# Minibinder design against lambda Cro

The starting design is an 88-residue helical minibinder that sits against Cro, a regulatory protein of Escherichia phage lambda, mainly through its third and fourth helices. Nothing here was tested in the lab: all structures and effects on binding are computed.

Target sequence: MEQRITLKDYAMRFGQTKTAKDLGVYQSAINKAIHAGRKIFLTINADGSVYAEEVKPFPSNKKTTA

Starting design: SEEEKRIVKEALVEFLRRVLGLSEREARRLVNKKDDKIDEYFAMGFPIPDVASLILFKLLEDLGIDTENDEEMDRYFKILASLLKKLQ

Computed backbone of the complex, before any changes:
Amino acid sequence: MEQRITLKDYAMRFGQTKTAKDLGVYQSAINKAIHAGRKIFLTINADGSVYAEEVKPFPSNKKTTA
Amino acid sequence: SEEEKRIVKEALVEFLRRVLGLSEREARRLVNKKDDKIDEYFAMGFPIPDVASLILFKLLEDLGIDTENDEEMDRYFKILASLLKKLQ
């Protein structure tokens, strides 16, 4: 069964080091993402592997001129 | 807790002193400015190592030190973790 959890919640539960290892990234990448408040969600697959997705508005920097 | 906050603050001061070469006074001043953010991270539920690394990132930004190199930052985080272990 697939589970979905925020990056922040996953890191709080398992720690940044394990989170980085599970996603195959540097700990710094996890730290930066939490620091910036990025909206990242982890999906935990049935085999225990994890992957991450980020939700971003489109466009990223909208300027209102019309 | 107060003890967890003390451990984080002392490890950060020691990092700034040993790794970045700041004086005790300057290191303490910079870390003390993060008191509210330290409290916020603990209130969110982060464990000691994660609070410390999040605050270190902010301190490096304050000092204008480049934080873009992930490998260098992970080296810093390993040093910080070592300091935390020594204080516990």
């Amino acid at each position: 069964m697939e589970q979905r959890i925020t990056l922040k919640d996953y890191a709080m539960r398992f720690g940044q080091t394990k989170t980085a290892k599970d996603l195959g990234v540097y700990q710094s990448a996890i730290n930066k993402a939490i620091h910036a408040g990025r909206k990242i969600f982890l999906t935990i697959n049935a085999d225990g592997s994890v992957y991450a997705e980020e939700v971003k508005p489109f466009p990223s920097n909208k300027k209102t001129t019309a | 807790s107060e003890e967890e906050k003390r451990i984080v603050k002392e490890a950060l001061v020691e990092f700034l002193r040993r790794v970045l070469g700041l004086s005790e006074r300057e290191a303490r001043r910079l870390v003390n400015k993060k008191d509210d953010k330290i409290d916020e991270y603990f209130a969110m539920g982060f464990p000691i190592p994660d609070v410390a690394s999040l605050i270190l990132f902010k301190l490096l930004e304050d000092l204008g030190i480049d934080t873009e190199n992930d490998e260098e930052m992970d080296r810093y985080f390993k040093i910080l973790a070592s300091l935390l272990k020594k204080l516990q």

On the binder, M44 ends helix 2 against target K8, and F46 in the next loop lies among target K8, M12 and I34. Helix 3 runs from target G15 and Q16 across target N31, K32, I34 and H35. The following loop reaches target K32, and helix 4 covers target Y26, Q27 and S28. Below, all mutations and any residues not marked as the target's belong to the binder.

## Trial 1

M44E, K58M, E68D and D70H together score above the starting design and become the running best. E44 turns nonpolar contact with target K8 into a salt bridge, and D68 forms one with target K32 where E68 made a backbone hydrogen bond. M58 keeps the packing on target H35. H70 gives up the bridge from D70 to target K32, but retains target Y26 and S28 and reaches target A29. Pairing acids with both lysines plausibly helps, though no mutation is isolated.

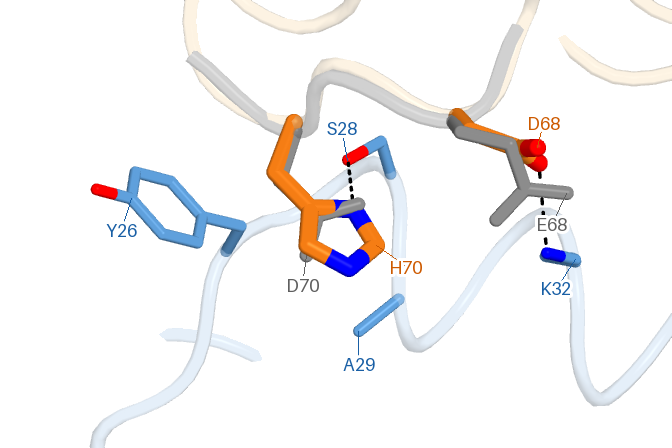
D70H and E68D beside target Y26, S28, A29 and K32, with old side chains in gray, new ones in orange and target residues in blue. In every panel, a dashed line is a polar contact in that particular model; the text counts only contacts that most of the models share.

## Trial 2

With G45I, D50N, L54Q and E61Y, predicted binding is far weaker, and the running best stands. Beforehand, loop residue G45 grazes target M12, D50 hydrogen-bonds to the backbone of target Q16, L54 rests on target I34 and E61 hydrogen-bonds to target H35. The variant cannot be placed reliably, so its new contacts and the responsible mutation are unknown.

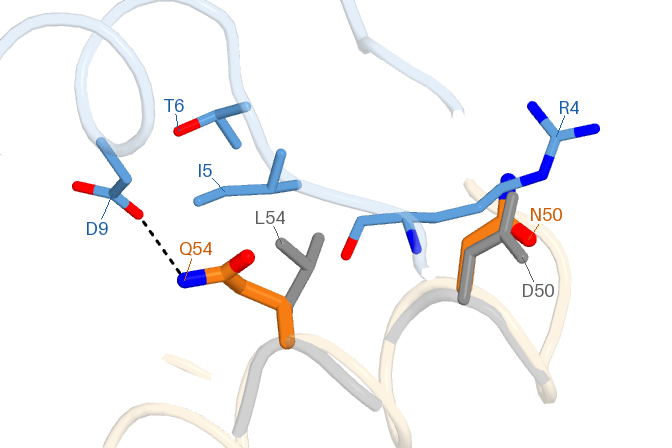
L54Q and D50N, with the old binder overlaid on the new pose, near target R4, I5, T6 and D9.

## Trial 3

E44M with F46L is predicted to be harmful and is not kept. M44 still touches target K8 but cannot form the salt bridge. L46 holds on to target M12 while losing target K8 and I34, which suggests that leucine is too small to span the patch the ring covers. Either change could account for the result.

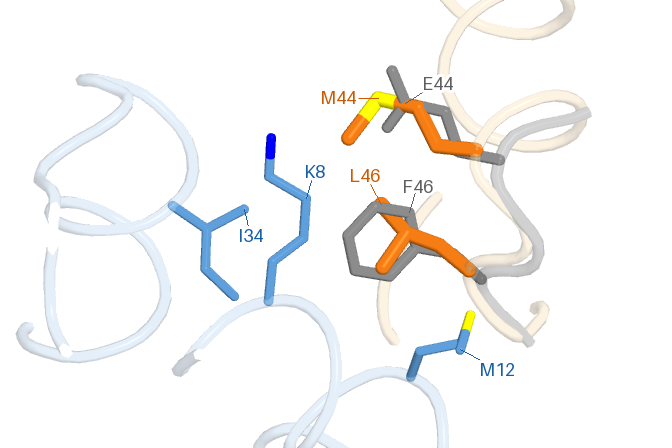
F46L and E44M with target K8, M12 and I34.

## Trial 4

F46L and D74E bring a large predicted loss and are dropped. In the running best, D74 on helix 4 hydrogen-bonds to the backbone of target Q27 and S28, at the start of a helix, where exposed amides generally welcome a carboxylate. Lengthening that acid while shrinking F46 may disturb both ends of the interface, but the new pose is too uncertain to tell.

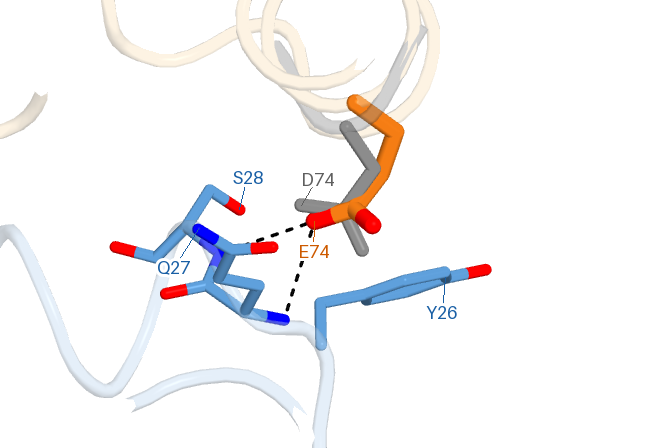
D74E with target Y26, Q27 and S28.

## Trial 5

The pair F46E and H70F scores far below the running best and is discarded. No dependable pose emerges, so only the old contacts offer clues. E46 would bring a charge to the nonpolar patch around target M12 and I34, and F70 lacks the ring nitrogens that let histidine hydrogen-bond to target S28.

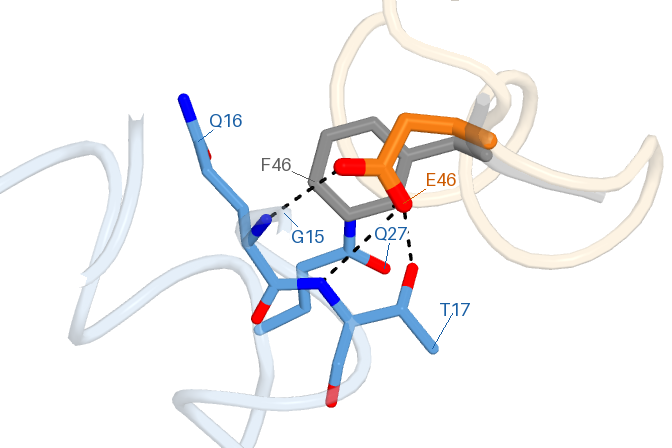
F46E, with the old binder overlaid on the new pose, near target G15, Q16, T17 and Q27.

## Trial 6

P47W and L54Q weaken predicted binding, so neither is carried forward. Where P47 only brushes target M12, W47 hydrogen-bonds to its backbone and lies against target R13, F14 and G15. Q54 exchanges packing on target I34 for hydrogen bonds to target Q16 and N31. The added contacts may not repay the lost hydrophobic one, or the loss of D50 packing against target G15.

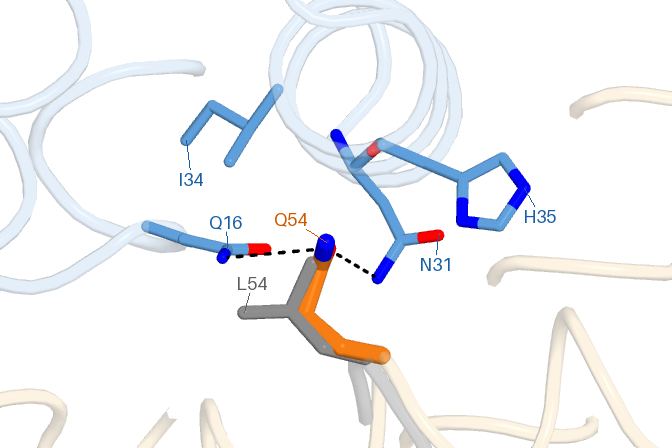
L54Q with target Q16, N31, I34 and H35.

## Trial 7

L59V and K86E give a predicted gain and join the running best. Neither position, in helices 3 and 4 respectively, is in steady contact with the target before or after. Elsewhere, S53 gains a hydrogen bond to target Q27 and the contacts around target S28 rearrange, but these shifts do not clearly explain the gain.

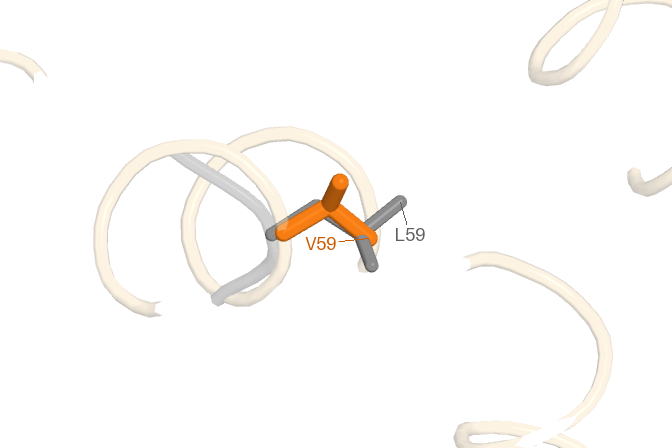
L59V, with no target residue close enough to draw.

## Trial 8

E2M, L12V and K78E score slightly above the running best and are kept. Positions 2 and 12 in helix 1 and 78 in helix 4 make no lasting target contact in either form. L54 now packs against target N31, so the small benefit may be indirect.

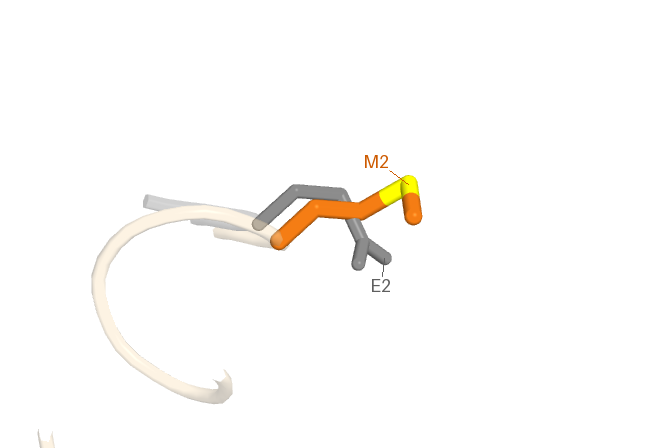
E2M, with no target residue within drawing range.

## Trial 9

E61D with D74Y is predicted to be very harmful, leaving the running best unchanged. The shorter D61 loses the hydrogen bond to target H35 and hardly reaches it. Y74 gives up both the packing on target Y26 and Q27 and the bonds to the backbone of target Q27 and S28. A bulky, neutral ring probably cannot replace a small acid at this helix end.

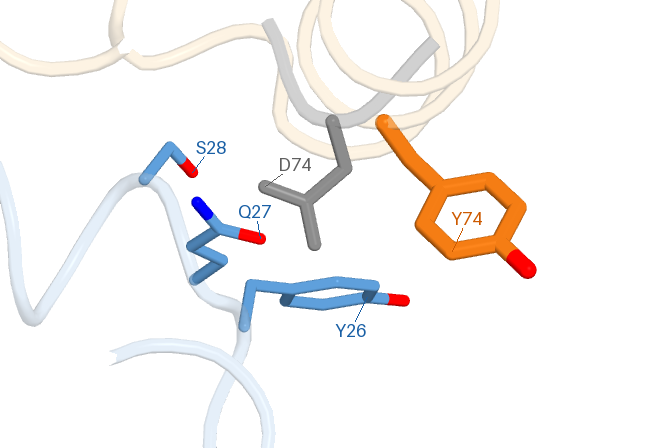
D74Y with target Y26, Q27 and S28.

## Trial 10

Combining E44M, P47L, M58T and D74E produces a large predicted loss, and the set is dropped. M44 forfeits the salt bridge to target K8, and L47 leaves target M12. T58 still meets target H35, and E74 keeps the contacts of D74. The missing bridge is a plausible cause, although the retained contacts could also have poorer geometry.

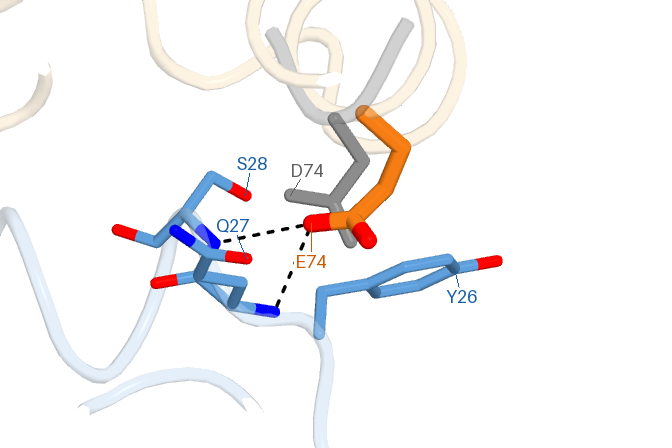
D74E beside target Y26, Q27 and S28.

## Trial 11

After M58S, E61T, E71W and M73Q, predicted binding is much weaker, and the running best stays. S58 still touches target H35, and Q73 sits more firmly on target S28 than M73 does. However, T61 loses the hydrogen bond to target H35, and W71 loses both the bond and the packing with target Y26. Removing these glutamates may be the main cost.

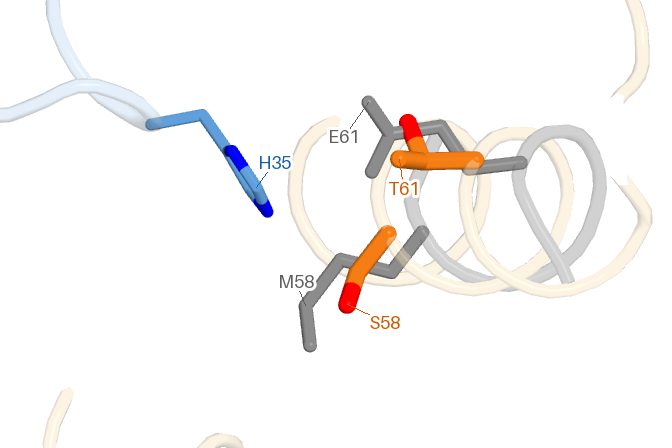
M58S and E61T with target H35.

## Trial 12

F46L and D74E, now made on the updated running best, again score far below it and are not kept. As in trial 4, the variant has no reliable placement. The intervening gains apparently cannot compensate for altering both the ring on target K8, M12 and I34 and the acid at target Q27 and S28.

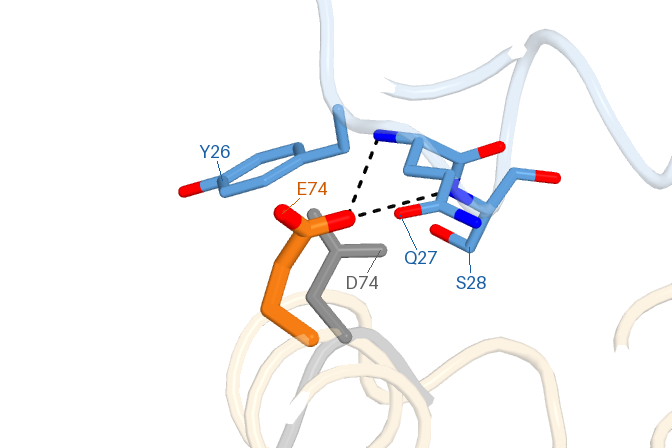
D74E near target Y26, Q27 and S28.

## Trial 13

E10R and Y76R are predicted to be slightly helpful and enter the running best. These positions in helices 1 and 4 have no stable target contact with old or new side chains. At the interface, P47 eases off target M12, which leaves the gain unexplained.

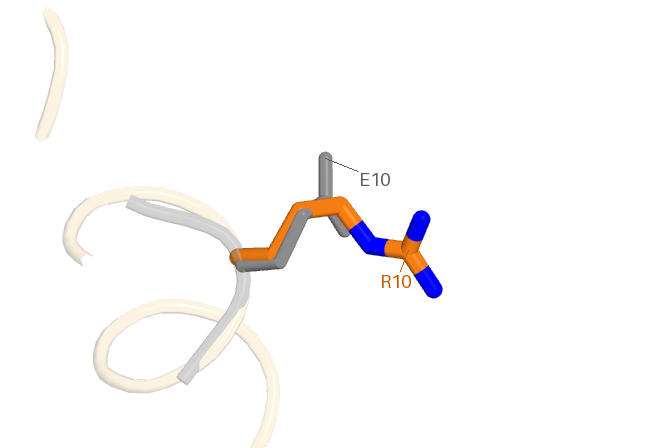
E10R, with no target residue near enough to show.

## Trial 14

I7L and F57G result in a predicted loss and are set aside. Position 7 in helix 1 stays out of the interface. F57 lies against target K32 and H35, and glycine loses both contacts. Glycine also tends to destabilize helices, making F57G the likelier cause, though it is not tested alone.

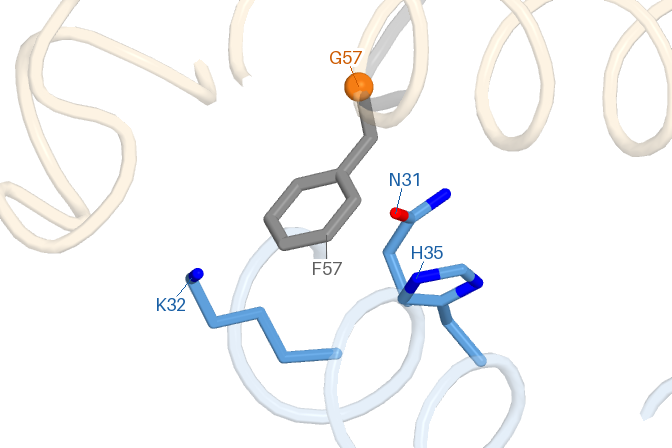
F57G with target N31, K32 and H35.

## Trial 15

P47M with F57G is predicted to be harmless, scoring about level with the running best, which is retained. G57 again loses target K32 and H35, and M47 makes no steady contact. New contacts from F46 to target A11 and from D50 and S53 to target Q16 may compensate. The cost of removing F57 therefore seems to depend on the accompanying mutation.

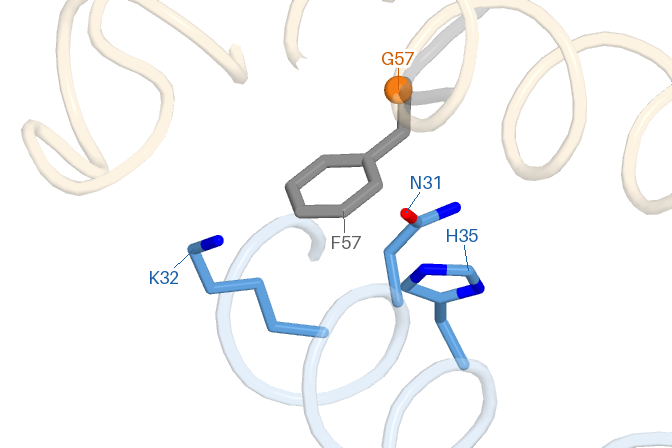
F57G beside target N31, K32 and H35.

## Trial 16

D50Q and F57Q score below the running best and are discarded. Q50 hydrogen-bonds to the backbone of target A11 instead of target Q16, and leaves target G15. Q57 keeps target K32 and bonds to target N31, but loses target H35. E71 also parts from target Y26. The new polar contacts appear to be worth less than those they displace.

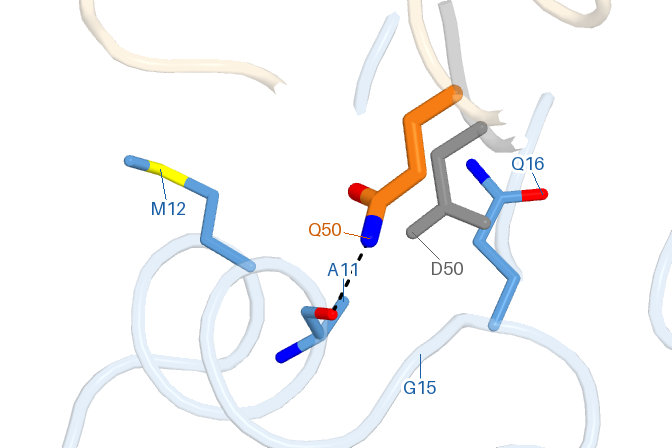
D50Q with target A11, M12, G15 and Q16.

## Trial 17

I7L, L54F, M58Y and D68E make predicted binding far weaker, and none is kept. L7 makes no steady contact. F54 retains packing on target N31 and I34 but loses target H35 and its backbone bond to target N31. Y58 adds a hydrogen bond to target H35, and E68 preserves the bridge to target K32. F46 loses target I34, hinting that the larger rings crowd the interface, but the contacts hardly explain so large a loss.

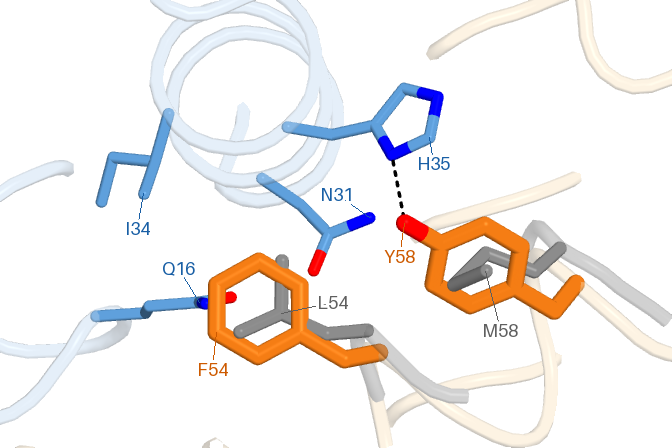
L54F and M58Y with target Q16, N31, I34 and H35.

## Trial 18

D50S with D74Y is a large predicted loss, so the running best holds. Both aspartates hydrogen-bond to the target backbone, D50 at target Q16 and D74 at target Q27 and S28. Replacing them may remove anchors from helices 3 and 4 at once, although the variant's pose is too doubtful to confirm this.

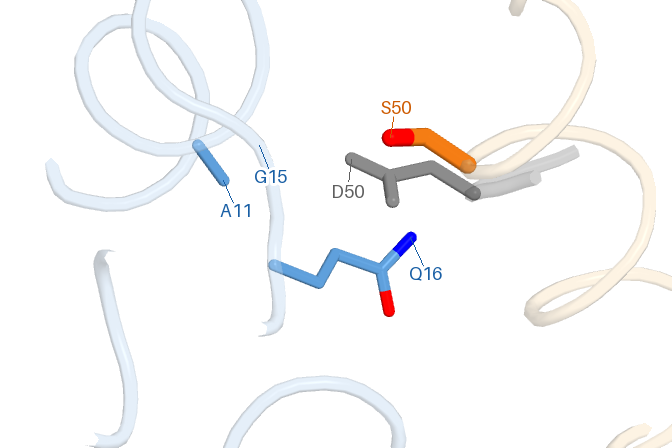
D50S with target A11, G15 and Q16.

## Trial 19

S53D and H70D leave predicted binding essentially unchanged and are not adopted. D53 keeps the hydrogen bond to target Q27. D70 keeps target Y26 and S28, loses target A29, and takes over the salt bridge to target K32 from D68. This suggests that either position can supply that lysine's partner.

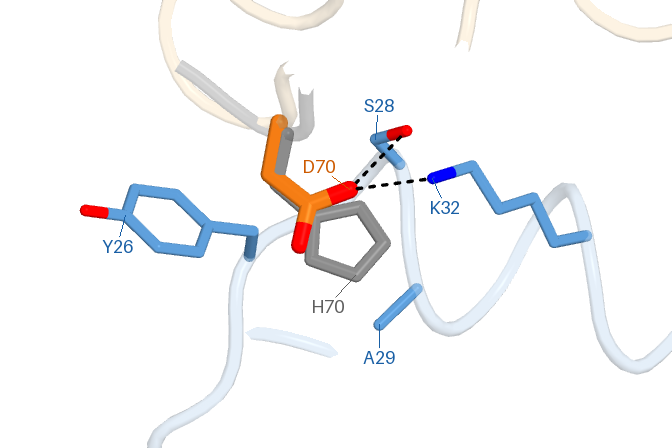
H70D with target Y26, S28, A29 and K32.

## The best design

The overall best is the design from trial 13. It carries E2M, E10R, L12V, M44E, K58M, L59V, E68D, D70H, Y76R, K78E and K86E, scores far above the start, and has a confidently predicted interface.

Final design: SMEEKRIVKRAVVEFLRRVLGLSEREARRLVNKKDDKIDEYFAEGFPIPDVASLILFMVLEDLGIDTDNHEEMDRRFEILASLLKELQ

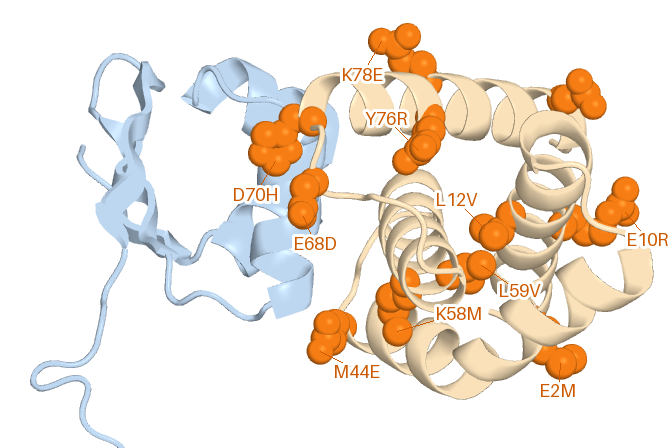
The final complex, with the target in pale blue, the binder in pale orange and side chains that differ from the start as orange spheres.

## What Cro wants from a binder

The predictions favor a hydrophobic center flanked by acids, although mutations always come in groups here and single-position preferences are inferred. The center has an aromatic F46 across target K8, M12 and I34, and a medium-sized aliphatic L54 on target N31, I34 and H35. F57 and M58 cover target H35, and F77, never varied, lies on target Q27, S28 and N31.

Around it, the favored design uses short acids, D50 and D74, to bond to the target backbone. E44 pairs with target K8, and an aspartate at 68 or 70 pairs with target K32. Polar side chains at 53 and 70 hydrogen-bond to target Q27 and S28, and E71 engages target Y26.

The predictions disfavor variants with leucine or glutamate at 46, glutamine or phenylalanine at 54, methionine back at 44, or any tested replacement of D50, E61 or D74. Removing F57 is tolerated in only one setting. Added hydrogen bonds do not reliably offset lost packing, while mutations outside the interface can bring predicted gains that the contacts do not explain.